Designing a nanobody against an SseB N-terminal domain protein

How do you grip a surface where acidic side chains, oily side chains and bare backbone lie side by side? Each polar group a binder covers gives up water and needs something in return. That is the problem posed by a helix and its neighbouring strand on our target, an SseB protein N-terminal domain-containing protein from Streptomycetaceae.

Target sequence: MQYTGVGDALTLLAEFRAGLVLVPQISPGGPVWTGDQGGVRWIYAFTDEAELVSFATARAHQGGVLDYLTVYGARLLDVGVPAVGVPAGVALNVAGSMPMLFPPVRGIVPDAAAVDGR

Starting nanobody: QVQLVESGGGLVQPGGSLRLSCAASGFTSDGYVFAWFRQAPGKEREGVSWLSGSTGGTTYVDSVKDRFTISRHNANNTVYLQMNMLKPEDTAIYYCAAIPRGPRGTINLNGAYWGQGTQVTVSS

This is the structural model for those sequences.
Amino acid sequence: MQYTGVGDALTLLAEFRAGLVLVPQISPGGPVWTGDQGGVRWIYAFTDEAELVSFATARAHQGGVLDYLTVYGARLLDVGVPAVGVPAGVALNVAGSMPMLFPPVRGIVPDAAAVDGR
Amino acid sequence: QVQLVESGGGLVQPGGSLRLSCAASGFTSDGYVFAWFRQAPGKEREGVSWLSGSTGGTTYVDSVKDRFTISRHNANNTVYLQMNMLKPEDTAIYYCAAIPRGPRGTINLNGAYWGQGTQVTVSS
Repeated sequence: MQYTGVGDALTLLAEFRAGLVLVPQISPGGPVWTGDQGGVRWIYAFTDEAELVSFATARAHQGGVLDYLTVYGARLLDVGVPAVGVPAGVALNVAGSMPMLFPPVRGIVPDAAAVDGR
Repeated sequence: QVQLVESGGGLVQPGGSLRLSCAASGFTSDGYVFAWFRQAPGKEREGVSWLSGSTGGTTYVDSVKDRFTISRHNANNTVYLQMNMLKPEDTAIYYCAAIPRGPRGTINLNGAYWGQGTQVTVSS
């Protein structure tokens, strides 16, 4: 579990939004890889090919040809997450040493896709 | 033709260190993910560490994190695995792999090139 202070969290979010990430697909043009945990559907995203390949081989036991999209983190959060149609977030580099979660909360995803009503 | 040759394996006591080398020839490194895999007797081959040839980014499985370091030396086209604080469960044949990127938006795991392996034995 990664923890950060508020300033660190805002910096990390801004960095994620401005950067490109790899988002693997089940098939060319098909749905993206997701996992369900804690009532949230997590879209898997990776900062580079080493992170993607490590997840595919060590966690998902995936072989063959890996198809993926390259998108800005901002587009993934602002468009990709709402398009899922259920509470969703982004799980970054989950097989790596510094995994991160971007949950469906206000300030991270669009308000309409956020689940923090309090 | 792409060739990978591992070296640096051997017998070491628990807590010791080894550096494995993977000399690569026959290609440029930017188009590959380099990886170390290992296979212990009676077990399936498992990935240990990965390095992006394009970004230099690295990652590790949890069991070797903070003990192993993958690196690359571009001048001699060699990938290294520095293994510290070795444990008996690290005993295995270690293989170097080069996994090619396909056309934009693909990575071909079936097209990987493999070395012949180098034995690492950590005596308990």

Every structure and outcome here comes from a model, and none from an experiment. Residues are numbered sequentially along each chain, without an antibody numbering scheme. All changes are in the binder, and each variant is compared with its parent, the best design so far.

1. Is the variant with p.Ile99Leu, p.Thr106Ala and p.Leu109Thr, all in CDR3, predicted to bind more strongly? No, it appears to bind far more weakly. Binder position 99 still only grazes target Val53, while 106 moves from target Val65 to Asp67. At 109, threonine hydrogen-bonds to target Gly64 but gives up leucine's contacts with Thr57 and Gly63, and binder Ile107 loses packing too. A poorer nonpolar fit may be responsible, though no change is isolated.

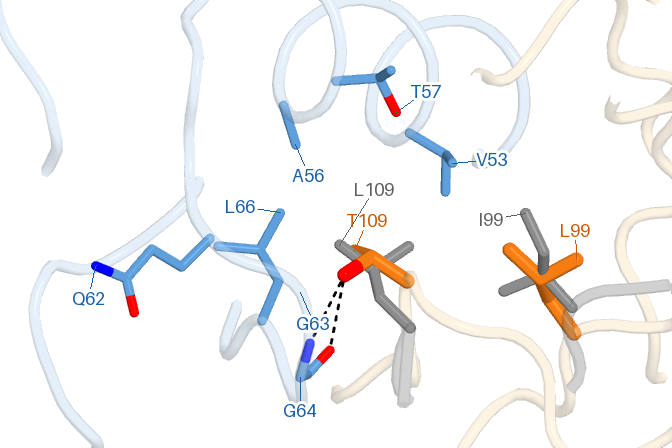
Changes p.Leu109Thr and p.Ile99Leu near target Val53, Thr57, Gly64 and Leu66, with old side chains gray, new ones orange and target residues blue. Each close-up shows one of several predicted models, with close polar atoms joined by dashes; some don't hold up in repeat predictions, and the text doesn't count them.

2. Were the binder to carry p.Ser52Tyr and p.Ser54Val in CDR2, with p.Leu109Asn, how would it fare? Likely far worse than the parent. The parent's two serines hydrogen-bond to target Glu49, and its leucine rests against target Thr57, Gly63 and Leu66. The variant cannot be placed reliably, so blaming the loss of those interactions is only an inference.

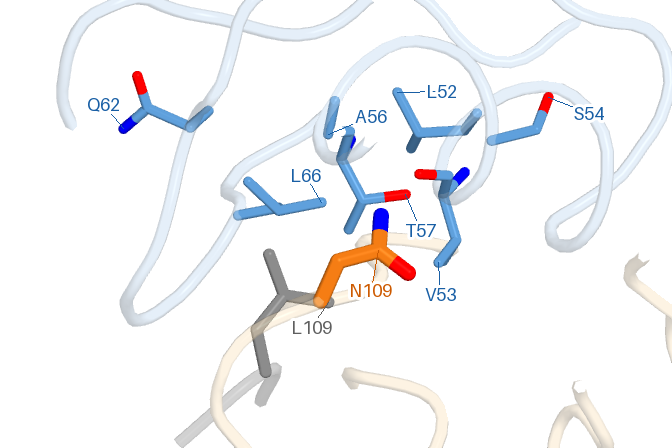
Change p.Leu109Asn, overlaid on the parent's pose, near target Val53, Thr57 and Leu66.

3. Consider p.Ile99Gln, p.Ile107Val and p.Leu109Asp. Do they raise, lower or preserve predicted binding? They lower it sharply. The parent's Ile107 nestles among target Glu49, Leu52, Val53, Leu66 and Tyr68. Shortening it while putting a charge at 109 plausibly spoils a hydrophobic patch, but no dependable complex emerges to confirm this.

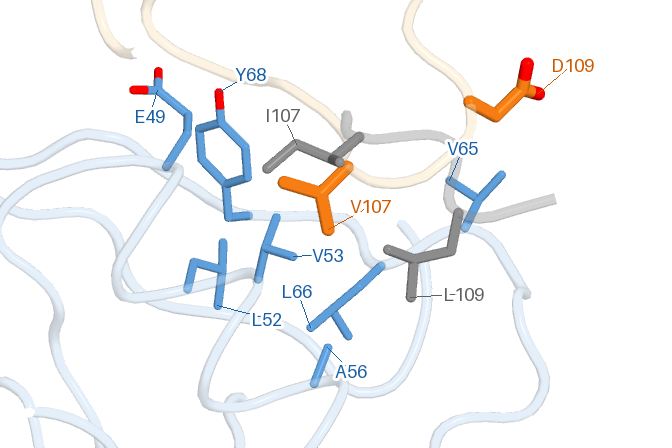
Changes p.Ile107Val and p.Leu109Asp near target Leu52, Val53, Leu66 and Tyr68.

4. What's the likely effect of p.Thr106Arg? Likely no real change. Arginine keeps threonine's contact with target Val65 and adds a salt bridge to Asp67, while binder Ser52 loses its hydrogen bond and some packing slips elsewhere. These may cancel, or water may compete with the ion pair. The starting design remains the parent.

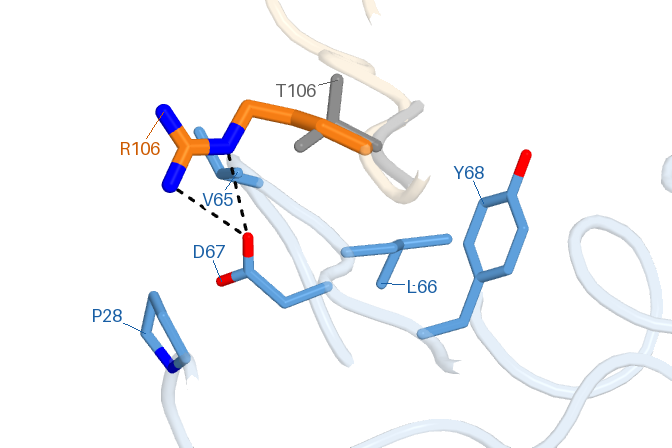
Change p.Thr106Arg near target Val65 and Asp67.

5. Is the p.Trp50Gln variant predicted to bind more strongly? No, it appears much weaker. This CDR2 tryptophan lies along the target helix, covering Ala50, Val53, Ser54 and Ala58. Glutamine no longer reaches Ala58, and binder Ile107 and Leu109 also lose packing. The broad ring probably both covers the helix and helps seat CDR3.

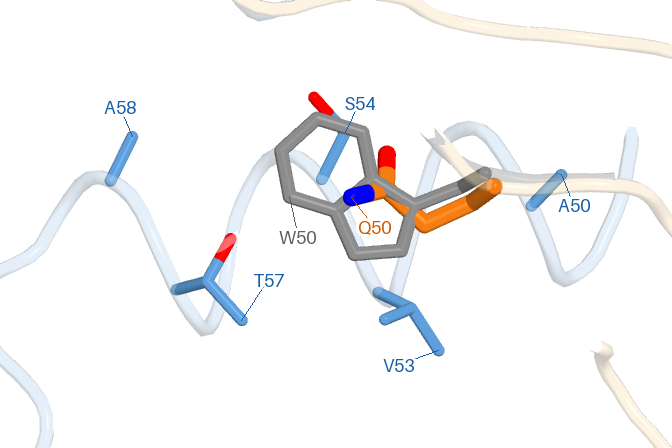
Change p.Trp50Gln near target Ala50, Val53, Ser54 and Ala58.

6. Were the binder to carry p.Ser52Asp, how would it fare? Likely worse than the parent. Serine hydrogen-bonds to target Glu49. Aspartate bonds to that residue's backbone, but brings a negative charge close to both Asp48 and Glu49 of the target, and binder Ser54 loses its hydrogen bond. Repulsion is the natural reading.

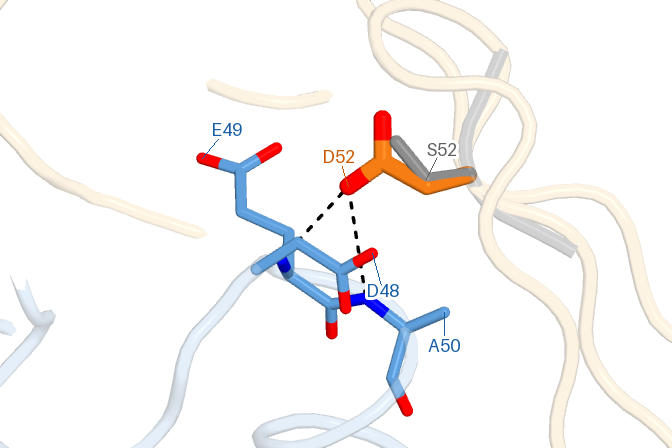
Change p.Ser52Asp near target Asp48, Glu49 and Ala50.

7. Consider p.Ser52Asn. Does it raise, lower or preserve predicted binding? It raises it. Where serine bonds only to target Glu49, asparagine also bonds to and leans against Asp48. Binder Thr59 gains a hydrogen bond to target Glu51, although binder Ser54 loses its own to Glu49. The amide seems to offer aspartate's reach without its charge. This variant becomes the parent.

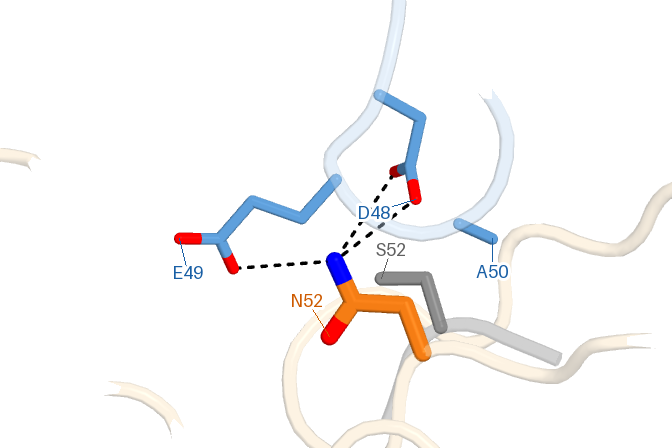
Change p.Ser52Asn near target Asp48, Glu49 and Ala50.

8. What's the likely effect of p.Leu51Arg, p.Asn52Tyr and p.Gly105Arg? A large predicted loss in binding. Binder position 51 hardly meets the target either way, and Arg105 keeps glycine's backbone bond to target Tyr68 while adding packing there. Tyrosine lies against target Glu49 and Ala50 without asparagine's hydrogen bonds, and binder Thr55 lets go of target Asp48. That broken network may contribute, though neither arginine is cleared.

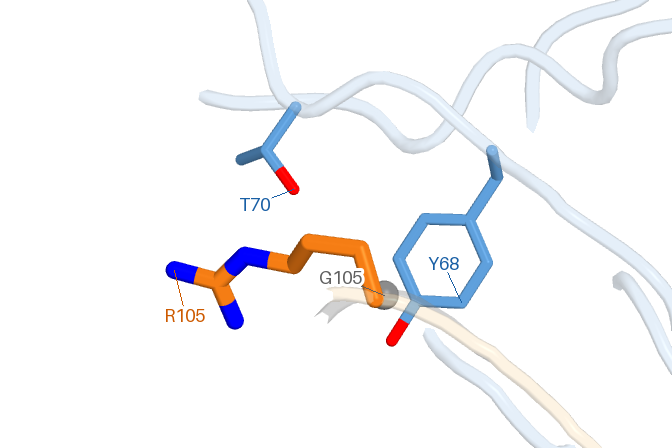
Change p.Gly105Arg near target Tyr68 and Thr70.

9. Is the variant with p.Val33Asp, p.Gly105Asp and p.Thr106Asn predicted to bind more strongly? No, it appears far weaker. In CDR1, valine touches target Glu49 and Val53, whereas aspartate finds no lasting partner. Binder positions 105 and 106 keep their contacts, but the nanobody shifts and its Asn52 loses the bond to target Asp48. Extra negative charge probably suits this acidic site poorly.

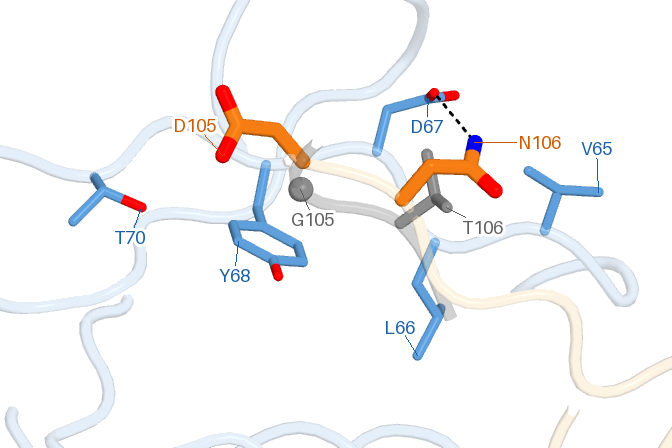
Changes p.Thr106Asn and p.Gly105Asp near target Val65, Asp67 and Tyr68.

10. Were the binder to carry p.Val33Ile, p.Gly102Leu and p.Thr106Arg, how would it fare? Likely better than the parent. In CDR3, Leu102 reaches target Val65, where glycine has no stable contact. Binder Arg106 stays against that same valine, and Ile33 keeps target Glu49 but leaves Val53. Added hydrophobic burial by leucine is an attractive explanation, though untested alone. All three changes pass into the new parent.

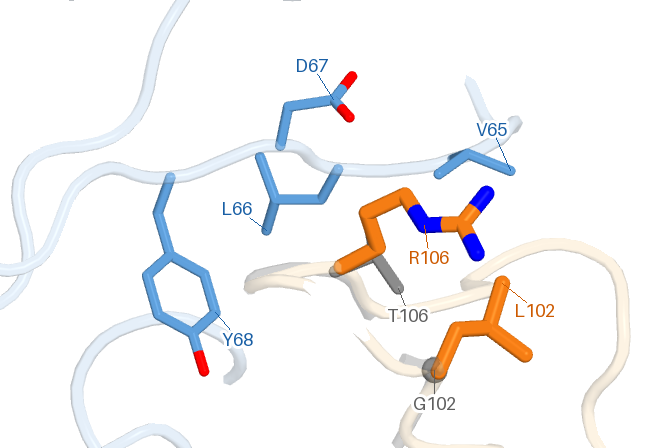
Changes p.Thr106Arg and p.Gly102Leu near target Val65 and Asp67.

11. Consider p.Thr59Val, p.Gly105Thr and p.Ile107Lys. Do they raise, lower or preserve predicted binding? They lower it greatly. In the parent, Thr59 hydrogen-bonds to target Glu51, while binder residues 105 and 107 pair with the target strand's backbone. Valine lacks the hydroxyl, and lysine would bring charge against target Val53 and Tyr68. Either could hurt, but the model settles on no trustworthy arrangement.

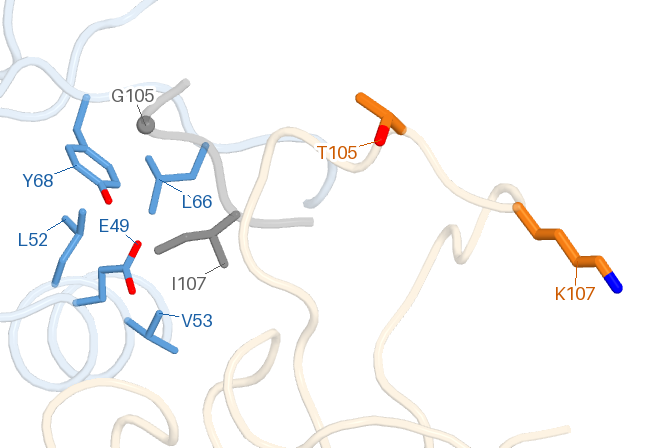
Changes p.Ile107Lys and p.Gly105Thr, overlaid on the parent's pose, near target Val53, Leu66 and Tyr68.

12. What's the likely effect of p.Gly105Ser? Likely little difference. Serine preserves the backbone bond to target Tyr68 and adds some packing there, while binder Asn52 loses its bond to target Glu49. A main-chain interaction can evidently tolerate a small side chain. The parent keeps its glycine.

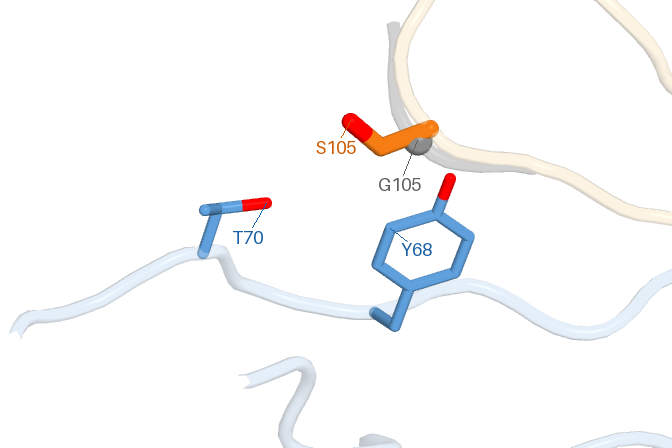
Change p.Gly105Ser near target Tyr68 and Thr70.

13. Is the variant with p.Asn52Lys, p.Gly57Asn and p.Leu109Phe predicted to bind more strongly? No, it appears to bind far more weakly. Lysine trades asparagine's hydrogen bonds for a salt bridge to target Glu49. In CDR2, Asn57 bonds to target Asp48, which glycine only brushes, as binder Thr55 releases it. Phenylalanine keeps leucine's partners and adds target Ala56. These contacts do not explain so large a loss.

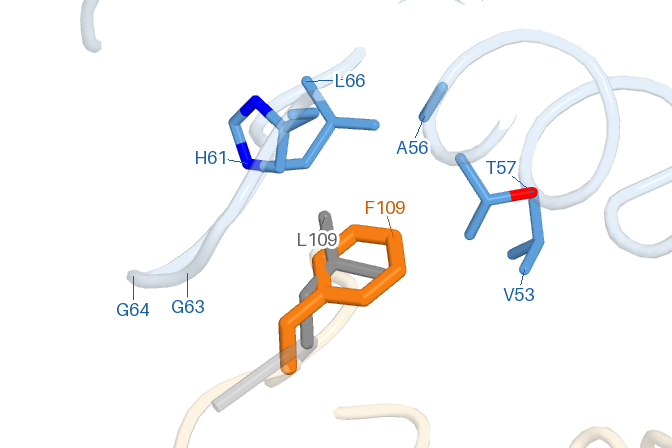
Change p.Leu109Phe near target Val53, Ala56, His61 and Leu66.

14. Were the binder to carry p.Gly57Arg, p.Arg106Thr and p.Asn110Tyr, how would it fare? Likely worse than the parent. Binder Arg57 gains a salt bridge to target Glu51, Thr106 exchanges packing against target Val65 for a hydrogen bond to Asp67, and Tyr110 in CDR3 still touches target Gly64. Meanwhile binder Trp50 changes partners along the helix and Asn52 loses its bond to target Glu49, disturbances that may outweigh the gains.

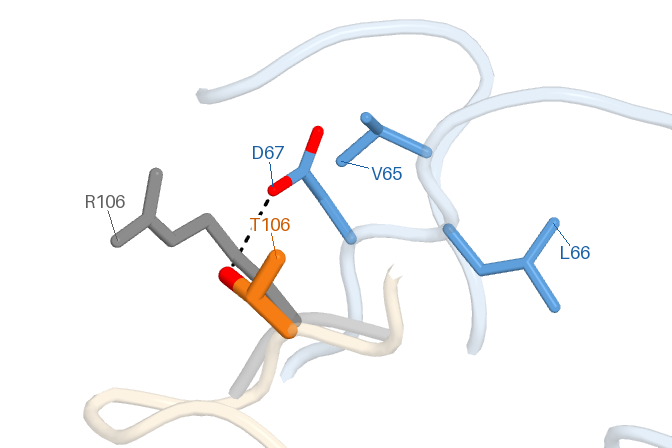
Change p.Arg106Thr near target Val65, Leu66 and Asp67.

15. Consider p.Asn52Glu, p.Leu102Phe and p.Leu109Gly. Do they raise, lower or preserve predicted binding? They lower it steeply. With no credible complex to inspect, we reason from the parent. Glutamate would face target Asp48 and Glu49, phenylalanine would alter the fit at target Val65, and glycine would uncover target Val53, His61 and Leu66.

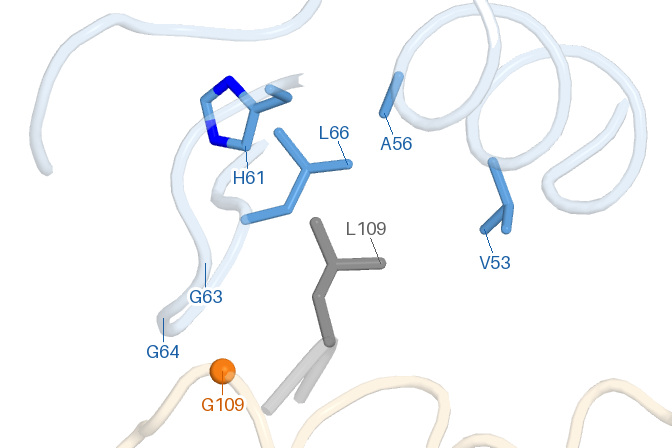
Change p.Leu109Gly, overlaid on the parent's pose, near target Val53, His61 and Leu66.

16. What's the likely effect of p.Ile33Thr? A large loss in modelled binding. Isoleucine rests against target Glu49, whereas the threonine variant finds no convincing position on the target. Since similarly sized valine serves in earlier parents, polarity seems a likelier cause than size.

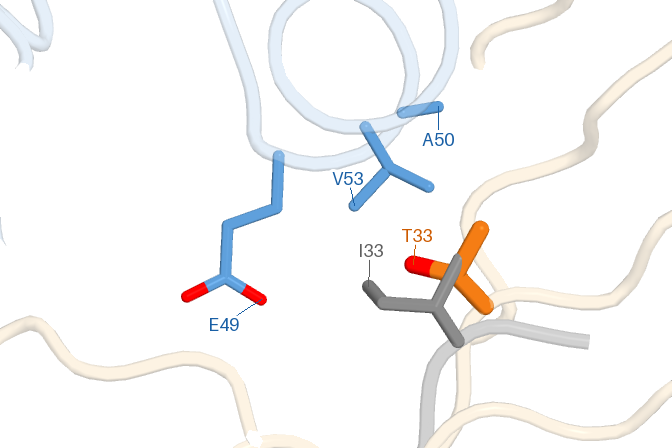
Change p.Ile33Thr near target Glu49, Ala50 and Val53.

The best design overall is variant 10, which carries p.Val33Ile, p.Ser52Asn, p.Gly102Leu and p.Thr106Arg. It is predicted to bind better than the start, with a confidently modelled interface.

Final sequence: QVQLVESGGGLVQPGGSLRLSCAASGFTSDGYIFAWFRQAPGKEREGVSWLNGSTGGTTYVDSVKDRFTISRHNANNTVYLQMNMLKPEDTAIYYCAAIPRLPRGRINLNGAYWGQGTQVTVSS

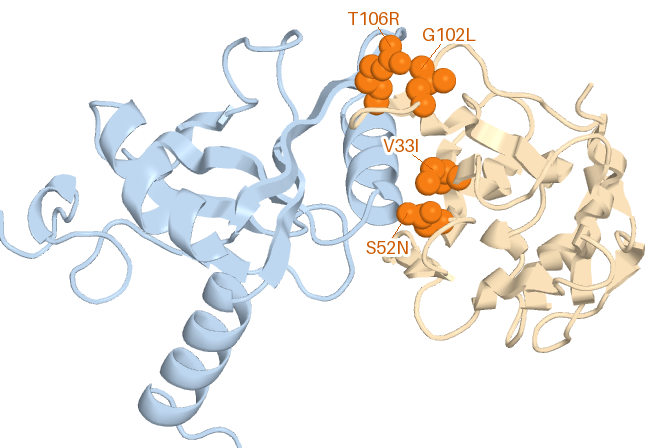
The whole final complex, with the target pale blue, the binder pale orange and side chains that differ from the start as orange spheres.

So what does this target want? Along its helix, the predictions favor tryptophan at binder position 50 and a nonpolar branched residue, isoleucine or valine, at 33. Facing target Asp48 and Glu49, they favor a compact, neutral hydrogen-bond donor at 52, with asparagine the best tried. Binder Thr55, Thr59 and Arg101 supply further bonds to the acidic cluster.

Along the target's strand and adjoining loop, the favored design makes backbone bonds through positions 105, 107 and 109. Glycine or serine serves at 105, and threonine or arginine at 106. Binder Ile107 and Leu109 supply hydrophobic packing, and Leu102 may help by covering target Val65, although these three are only ever changed alongside others.

The predictions argue against acidic residues at 52, polar ones at 33 and losing the ring at 50, and less directly against shrinking or charging 107 and 109. Nor do they reward salt bridges for their own sake, since no variant that gains one outperforms its parent.